Substitutions in a minibinder against a mycobacterial nuclear transport factor 2 family protein

The binder covered a largely nonpolar surface of its target, a nuclear transport factor 2 family protein from Mycobacteriaceae. This surface comprised several strands, their adjoining loops and helices on either side. All structures and outcomes were computed, with effects inferred by comparing predicted interfaces, and none was measured.

Target sequence: MSTAISDETAVRNLISSYAHAADDGDGDALAELFVDGGDGIQSLGLSIKGTDKLAALIKGIYDANLKHLQINSVIDIDGDTASAVSDLVVQAVVPDAGWQTIAQGRYHDDMVRKVGRWQFVKREIVWHRATPSEVADQLRELMAGGA

Starting binder, 94 residues: SDAAAIIEFFKLMALVEQIKWMFEDAIDSIDDLEQKIELLELMDAAAKRLLRLLRRRLRKSKDPDFKEFYRAMIKEVKKNRRDIRRELRKARRR

Computed backbone of the complex, before any changes:
Amino acid sequence: MSTAISDETAVRNLISSYAHAADDGDGDALAELFVDGGDGIQSLGLSIKGTDKLAALIKGIYDANLKHLQINSVIDIDGDTASAVSDLVVQAVVPDAGWQTIAQGRYHDDMVRKVGRWQFVKREIVWHRATPSEVADQLRELMAGGA
Amino acid sequence: SDAAAIIEFFKLMALVEQIKWMFEDAIDSIDDLEQKIELLELMDAAAKRLLRLLRRRLRKSKDPDFKEFYRAMIKEVKKNRRDIRRELRKARRR
């Protein structure tokens, strides 16, 4: 029996709920968004999975007062499975500069519906691909900078 | 501060990804041998400096999950640097 909202709306709410839980430092709420036994959050070949590790990750980044902004979500739903690609912009307060974008990229999501509830099987972060000229400038800055 | 370390963590993750994509995507599109060598030399030097920064952050990090991420970043940059140096040797032989 269908609820008051469509599967697409429920999937978009799942995606938004992740950002809220992450920004609020609510590790338990974030962990509940992931299916048991799934692949968790992935980046750079590393998987953070399981309730305790997911919750600890989110609690560990809370002090930076981050804002995860997700836009341009493209969602594909096939029965009880879904995938999505969303743009991500991470902002934080940088001393003497105010709110700044500190990272950006794309989420690649796999999701499943069980007992009327959508959950992430996997959420992969792929960081932004700058142009060759922009990356060369960033590398030159790294080579010139302190530390 | 914890906030500054977290901000740097995100910036370092993004930078590690950019070196990977530059090598995989951009290098093959450069036809000029001198430009290719110059870019590869810059990438090799940058990877060396990045490894130094990542190793320092791994030593100073108290959070076990951040440590796991720093180890993963180090592994990825080491792999990319080996590939960069292989391509540099090939380019210099031409």
């Amino acid at each position: 029996m269908s609820t008051a909202i469509s599967d697409e709306t429920a999937v978009r709410n799942l995606i938004s709920s992740y950002a809220h839980a992450a920004d609020d430092g609510d590790g338990d709420a974030l962990a509940e968004l992931f299916v048991d036994g799934g692949d968790g959050i992935q980046s750079l070949g590393l998987s953070i999975k399981g309730t305790d590790k997911l919750a600890a990750l989110i609690k560990g980044i809370y002090d930076a007062n981050l804002k995860h902004l997700q836009i341009n979500s493209v969602i594909d739903i096939d029965g009880d499975t879904a995938s999505a690609v969303s743009d991500l912009v991470v902002q934080a307060v940088v001393p003497d500069a105010g709110w700044q974008t500190i990272a950006q990229g794309r989420y690649h999501d796999d999701m499943v519906r069980k007992v009327g509830r959508w959950q992430f099987v996997k959420r992969e972060i792929v960081w932004h691909r700058a142009t060759p000229s922009e990356v060369a400038d960033q590398l030159r800055e790294l080579m010139a900078g302190g530390a | 501060s914890d906030a500054a370390a977290i901000i740097e963590f995100f910036k370092l993750m993004a930078l590690v990804e950019q070196i990977k994509w530059m090598f995989e995507d951009a290098i093959d599109s450069i036809d000029d041998l001198e430009q290719k060598i110059e870019l590869l030399e810059l990438m090799d030097a940058a990877a060396k400096r990045l490894l130094r920064l990542l190793r320092r952050r791994l030593r100073k990090s108290k959070d076990p999950d951040f440590k796991e991420f720093y180890r993963a970043m180090i592994k990825e940059v080491k792999k990319n640097r080996r590939d960069i140096r292989r391509e540099l040797r090939k380019a210099r032989r031409r």

The binder's first helix ran from the target's I61 and D63, across I102 and W127, to P132 and V135. Its second helix lay against the target's L139 and M143, and its third against L46, I48 and K53. Each candidate was built on the running best, initially the starting design, and compared with it. All substitutions were in the binder.

The F66→N mutant was predicted to bind the target less avidly than the running best. F66, in the third helix, had rested against the target's I61, whereas asparagine found no lasting partner. A small polar amide was probably a poor replacement for a ring on this aliphatic surface, and F66 was retained.

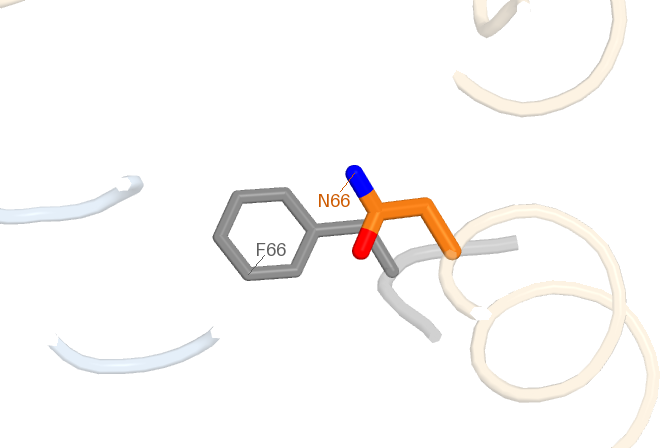
F66→N, with the old binder laid onto the new pose and no target residue near enough to draw; close-ups show old side chains in gray, new ones in orange and target residues in blue. Each close-up shows one of several predicted models, with close polar atoms joined by dashes; the text goes by what most predictions agree on, which may be fewer bonds.

In the variant combining I6→L, E17→A and Q18→L, the computed bond with the target was far weaker. These first-helix positions had touched the target at I61, D63 and A64 (position 6), W127 (17) and V135 (18). The variant could not be placed reliably, so no single substitution could be blamed from this candidate, and all were discarded.

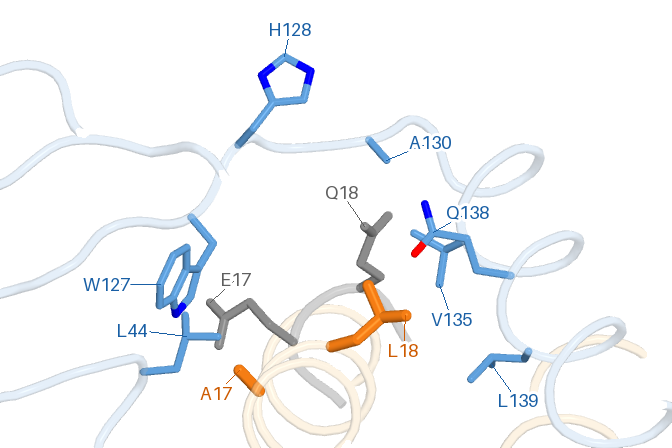
Q18→L and E17→A, with target residues including L44, W127, V135 and L139.

Predicted binding after E17→K was weaker. Lysine lay against the target's W127 as glutamate had, while the binder's I19 and A46 lost touch with the target's L139. The reversed charge may have been unwelcome, but the local contacts did not explain the decline. The substitution was dropped.

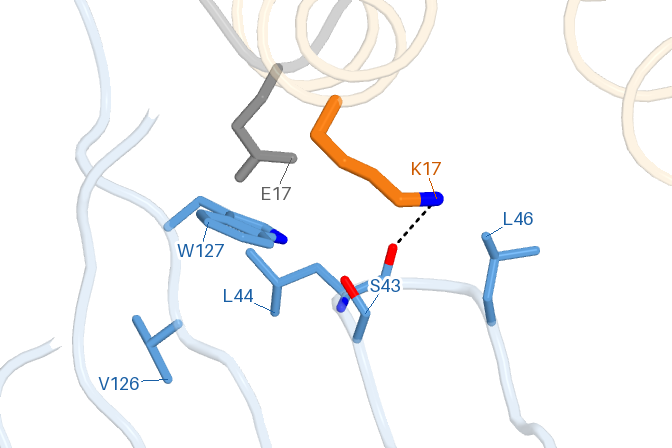
E17→K, with the target's S43, L44, L46, V126 and W127.

The modelled effect of I6→L alone was a large reduction in binding, and it was not kept. Leucine still met the target's I61 and A64 but no longer D63, and the distant salt bridge from the binder's D65 to the target's K53 disappeared. Because the two side chains are isomers, shape was the likely cause: isoleucine branches at the β-carbon, leucine one carbon farther out. This substitution may have sufficed to spoil the earlier triple variant.

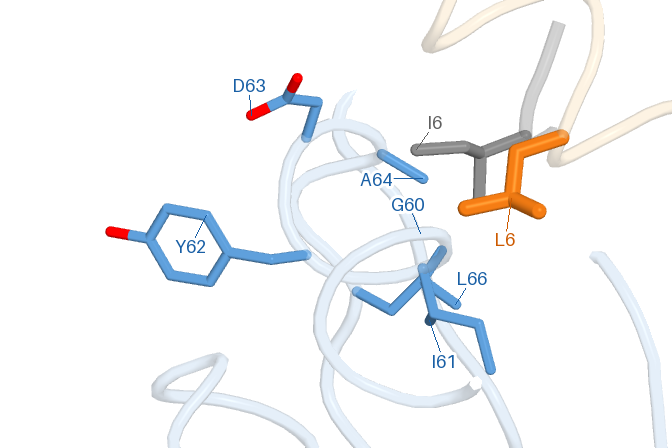
I6→L, with target residues including I61, D63, A64 and L66.

The M73→E mutant was expected to bind far less avidly and was set aside. Methionine, in the third helix, had only grazed the target's L44, and glutamate lay against the target's L46 instead. In the first helix, I6 lost the target's I61 and F10 lost W127. A carboxylate among leucines would be costly to strip of water, which may have disturbed the wider fit.

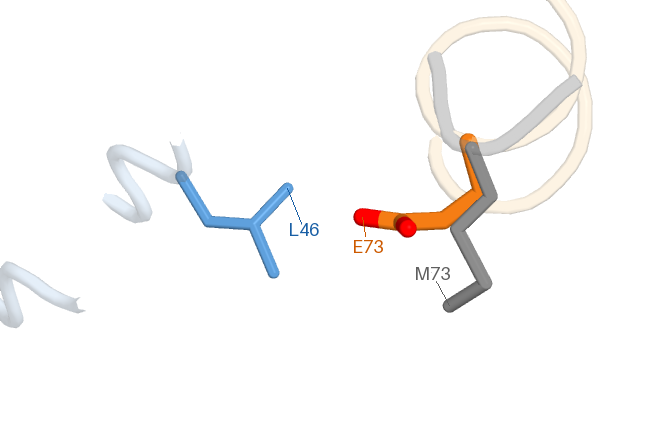
M73→E beside the target's L46, with the old binder laid onto the new pose.

In the variant carrying M13→F, L42→Y and L53→F, the predicted bond was far weaker. The binder's M13 had contacted the target's L44 and W127, its L42 had met A136, L139 and R140, and its L53 had brushed L142. No dependable pose emerged. The added aromatic bulk may have crowded the interface or the binder's core, but the substitutions were not separated, and none was kept.

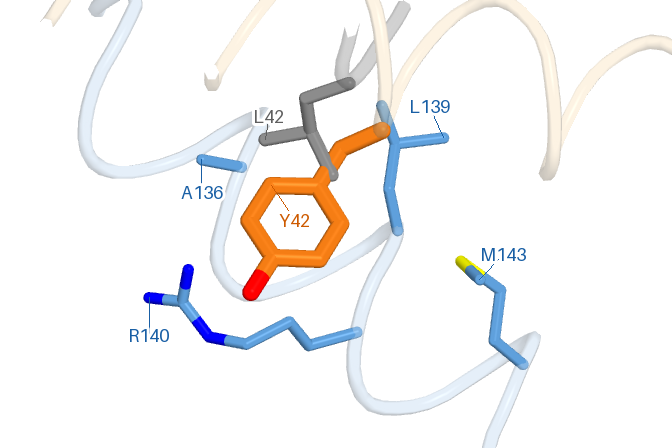
L42→Y, with the target's A136, L139, R140 and M143.

Computed binding after D65→V was stronger, and this candidate became the running best. Aspartate, in the third helix, had formed a salt bridge with the target's K53. Valine gave that up and settled against the target's I48 and L57, while the binder's F66 gained contact with G60. Covering nonpolar surface was apparently worth more than the ion pair.

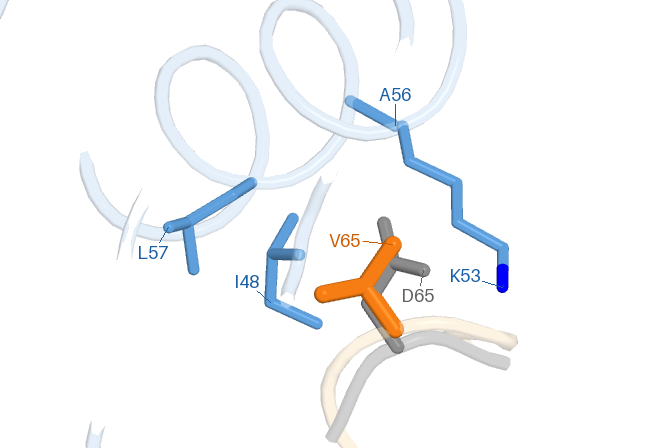
D65→V, with the target's I48, K53, A56 and L57.

The predicted effect of A3→P was neutral, and it was not adopted. Position 3 moved its contact from the target's A64 to D63, and the binder's S1 gained a backbone hydrogen bond to D63. Proline is often tolerated in the first turn of a helix, which probably explained the lack of a penalty.

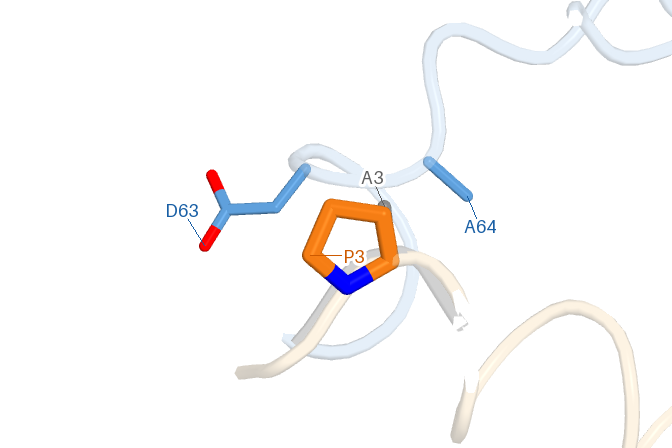
A3→P, with the target's D63 and A64.

The A14→E mutant was predicted to bind about as well as the running best, which stayed unchanged. Glutamate preserved alanine's contact with the target's W127 and added a hydrogen bond to the backbone of Q104. The binder's E17 and R49, however, lost hydrogen bonds to the target backbone at W127 and M143, respectively, perhaps offsetting the gain.

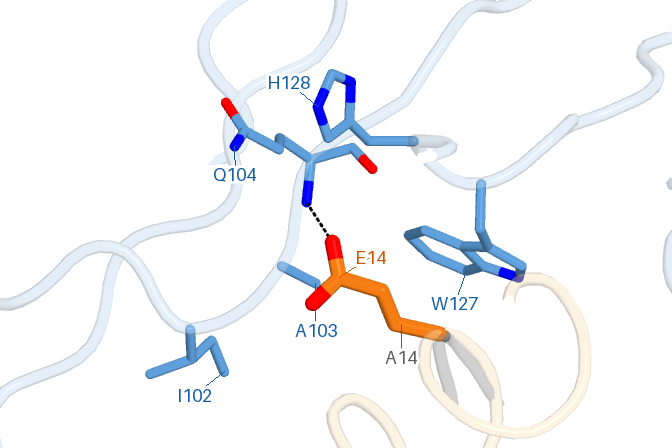
A14→E, with the target's I102, A103, Q104, W127 and H128.

In the M43→I variant, the modelled bond was weaker, so methionine stayed. This second-helix residue had only skimmed the target's L139, and isoleucine made no persistent contact. The binder's I19 and L42 also lost L139, suggesting that position 43 helped to position the residues around it.

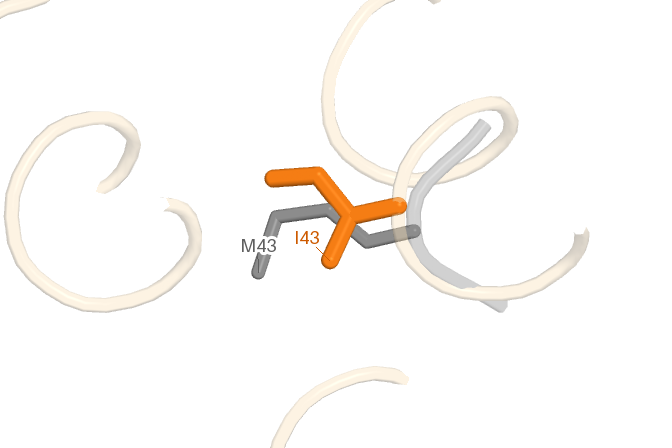
M43→I, with the old binder laid onto the new pose and no target residue near enough to draw.

Expected binding after W21→F was about the same. Tryptophan, in the first helix, had covered the target's R129, T131, P132 and V135, whereas the smaller ring kept only R129. A new salt bridge from the binder's E24 to R129 may have compensated. Tryptophan was retained.

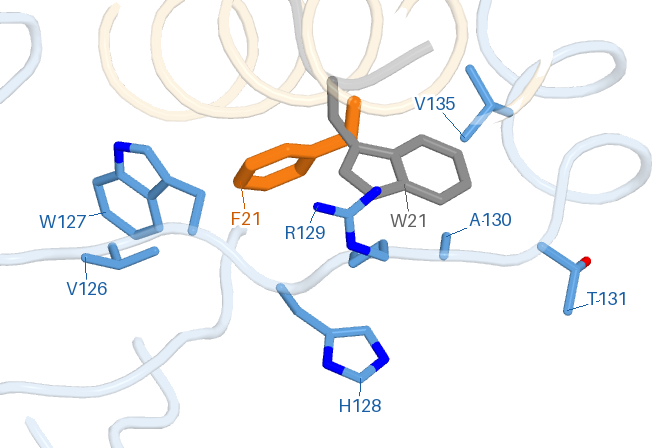
W21→F, with target residues including W127, R129, T131 and V135.

The combined effect of F10→G, A14→N and L53→T on computed binding was neutral, and they were not carried forward. Glycine abandoned the contacts of F10 with the target's I61, L66, I102, A103 and W127. Asparagine only brushed the target's W127, H128 and Q138, and threonine lost a marginal contact with L142. The contacts did not explain how the loss of so well seated a ring was tolerated.

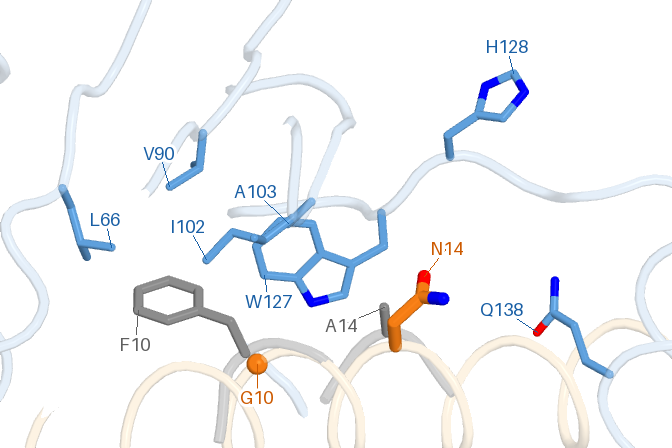
F10→G and A14→N, with target residues including L66, I102, A103 and W127.

The mutant with F10→K, E17→L and A72→I was predicted to bind far less avidly and was rejected. The binder shifted on the target. Lysine barely reached the pocket around the target's I61, L66 and I102, leucine exchanged contacts with V126 and W127 for L44, and isoleucine lost alanine's contact with L46. A charge in a nonpolar pocket could plausibly cost more than a vacancy, although its effect was not isolated.

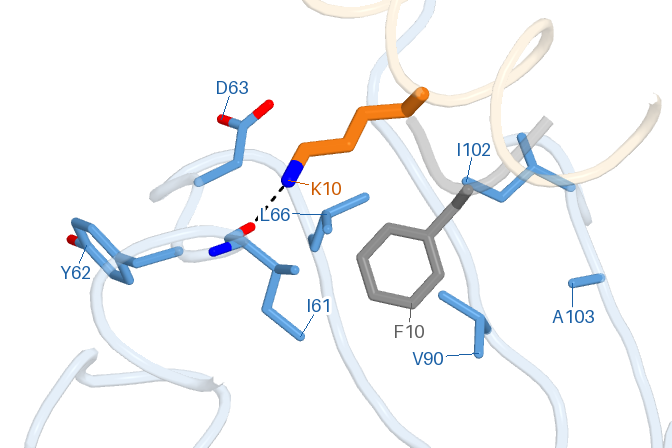
F10→K, with target residues including I61, D63, L66 and I102.

In the A14→Q variant, the predicted bond was stronger, making it the running best. Glutamine kept the contact with the target's W127, reached A103 and hydrogen-bonded to the backbone of I102 and Q104. Unlike glutamate, its amide can donate as well as accept hydrogen bonds, and it extends farther than asparagine. Both properties probably suited this strand.

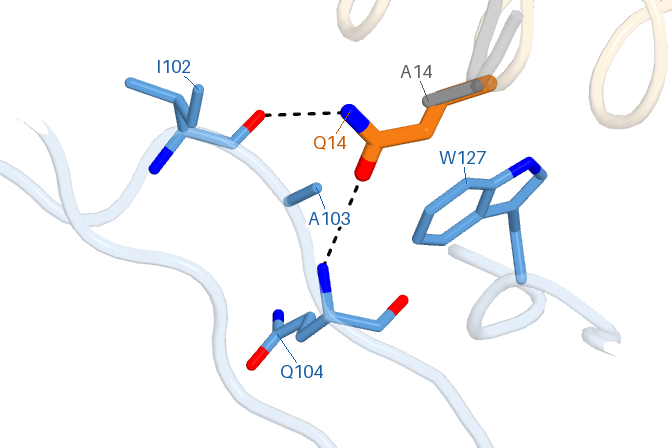
A14→Q, with the target's I102, A103, Q104 and W127.

Modelled binding after D2→N, E17→V and R49→K was stronger, and all three entered the running best. Asparagine replaced a like-charge approach to the target's D63 with a hydrogen bond. Valine stayed against the target's W127 but gave up L44 and the hydrogen bond to the W127 backbone. Lysine reproduced arginine's contacts with the target's L142 and M143, including the hydrogen bond to the L142 backbone. The binder's Q14 meanwhile lost its contacts with Q104 and W127. Relief of repulsion at position 2 was a plausible contributor, but the credit could not be divided.

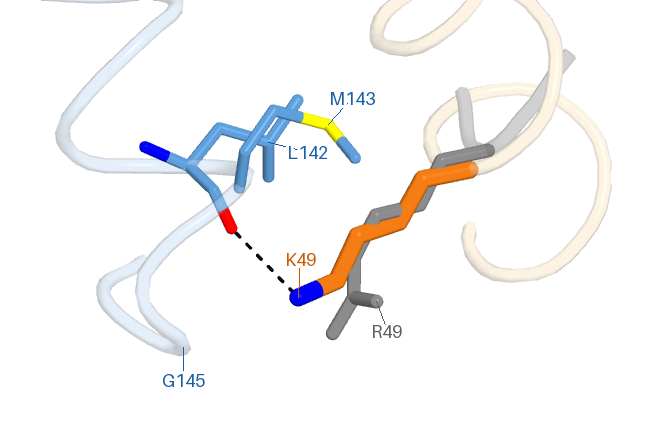
R49→K, with the target's L142, M143 and G145.

The predicted effect of A3→L, L15→M and Q18→E was a large reduction in binding, and none was kept. Leucine at position 3 engaged the target's D63 and N65, while the binder's N2 lost its hydrogen bond to D63. Methionine met the target's Q138 in place of L142. Glutamate formed a salt bridge with the target's R129 but lost glutamine's hydrogen bonds to the backbone of H128 and A130. That exchange may have been unfavorable, though any of the substitutions could have contributed.

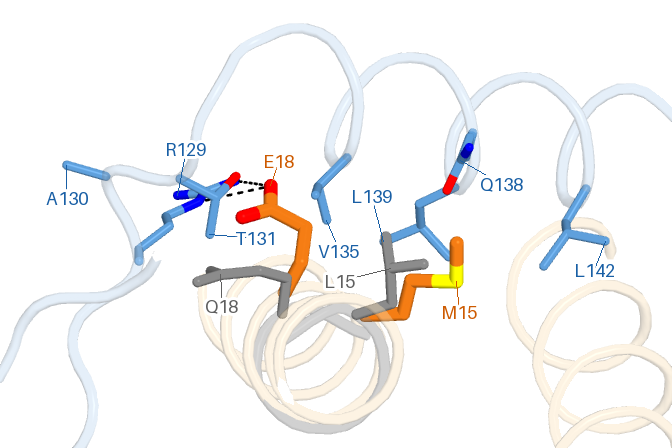
Q18→E and L15→M, with target residues including R129, A130, Q138 and L142.

The I6→V mutant was expected to bind about as well as the running best, and isoleucine remained. Like leucine earlier, valine kept the target's I61 and A64 and lost D63, so losing D63 was unlikely to explain the leucine result alone. The β-branch shared by valine and isoleucine seemed more important, although the comparisons were made in different backgrounds.

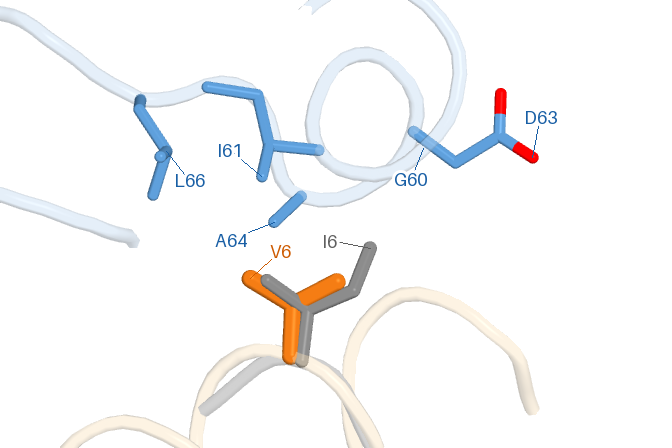
I6→V, with the target's G60, I61, D63, A64 and L66.

In the A72→M variant, the computed bond was about as strong as in the running best. Methionine, in the third helix, lay on the target's L46 just as alanine had. Its extra length found no new partner, and it was not adopted.

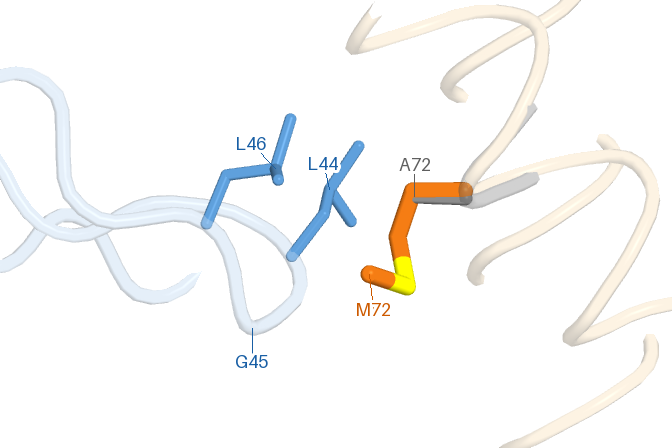
A72→M, with the target's L44, G45 and L46.

The best design overall carried D2→N, A14→Q, E17→V, R49→K and D65→V. It was predicted to bind far more strongly than the starting design, with a confidently modelled interface.

Final binder: SNAAAIIEFFKLMQLVVQIKWMFEDAIDSIDDLEQKIELLELMDAAAKKLLRLLRRRLRKSKDPVFKEFYRAMIKEVKKNRRDIRRELRKARRR

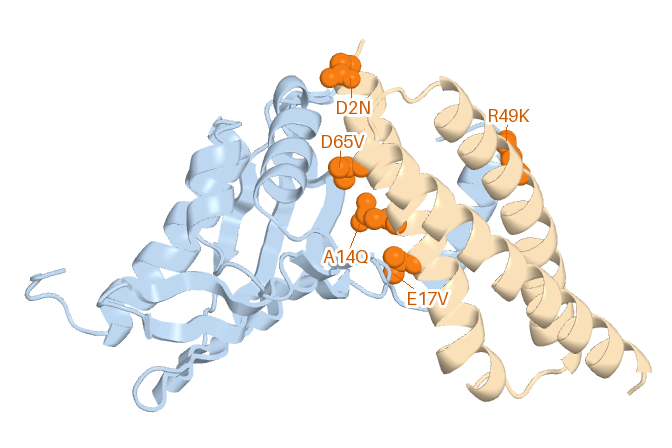
The final complex, with the target in pale blue, the binder in pale orange and side chains differing from the start as orange spheres.

Overall, the predictions favored nonpolar side chains over the target's nonpolar patches. In the binder's third helix, these were valine at 65 near the target's L57, phenylalanine at 66 on I61 and methionine at 73 beside L44, with F69 covering L46 and I48. In the first helix, they favored a β-branched residue at 6 against the target's I61 and A64, while M13 and V17 covered W127. The binder's L42 and K49 held the target helix bearing L139 and M143, with methionine preferred to isoleucine at 43.

Among polar residues, the predictions favored glutamine at binder position 14, beside the target's A103. Asparagine at 2, facing D63, and glutamine at 18, bonded to the loop around R129, also belonged to the best design, though neither was tested alone. Binder positions 3, 21 and 72 tolerated proline, phenylalanine and methionine, respectively, and F10 proved dispensable in one combination. The predictions argued against leucine at 6, lysine at 17, asparagine at 66 and glutamate at 73, and less conclusively against lysine at 10, glutamate at 18 and the joint introduction of aromatic residues at 13, 42 and 53.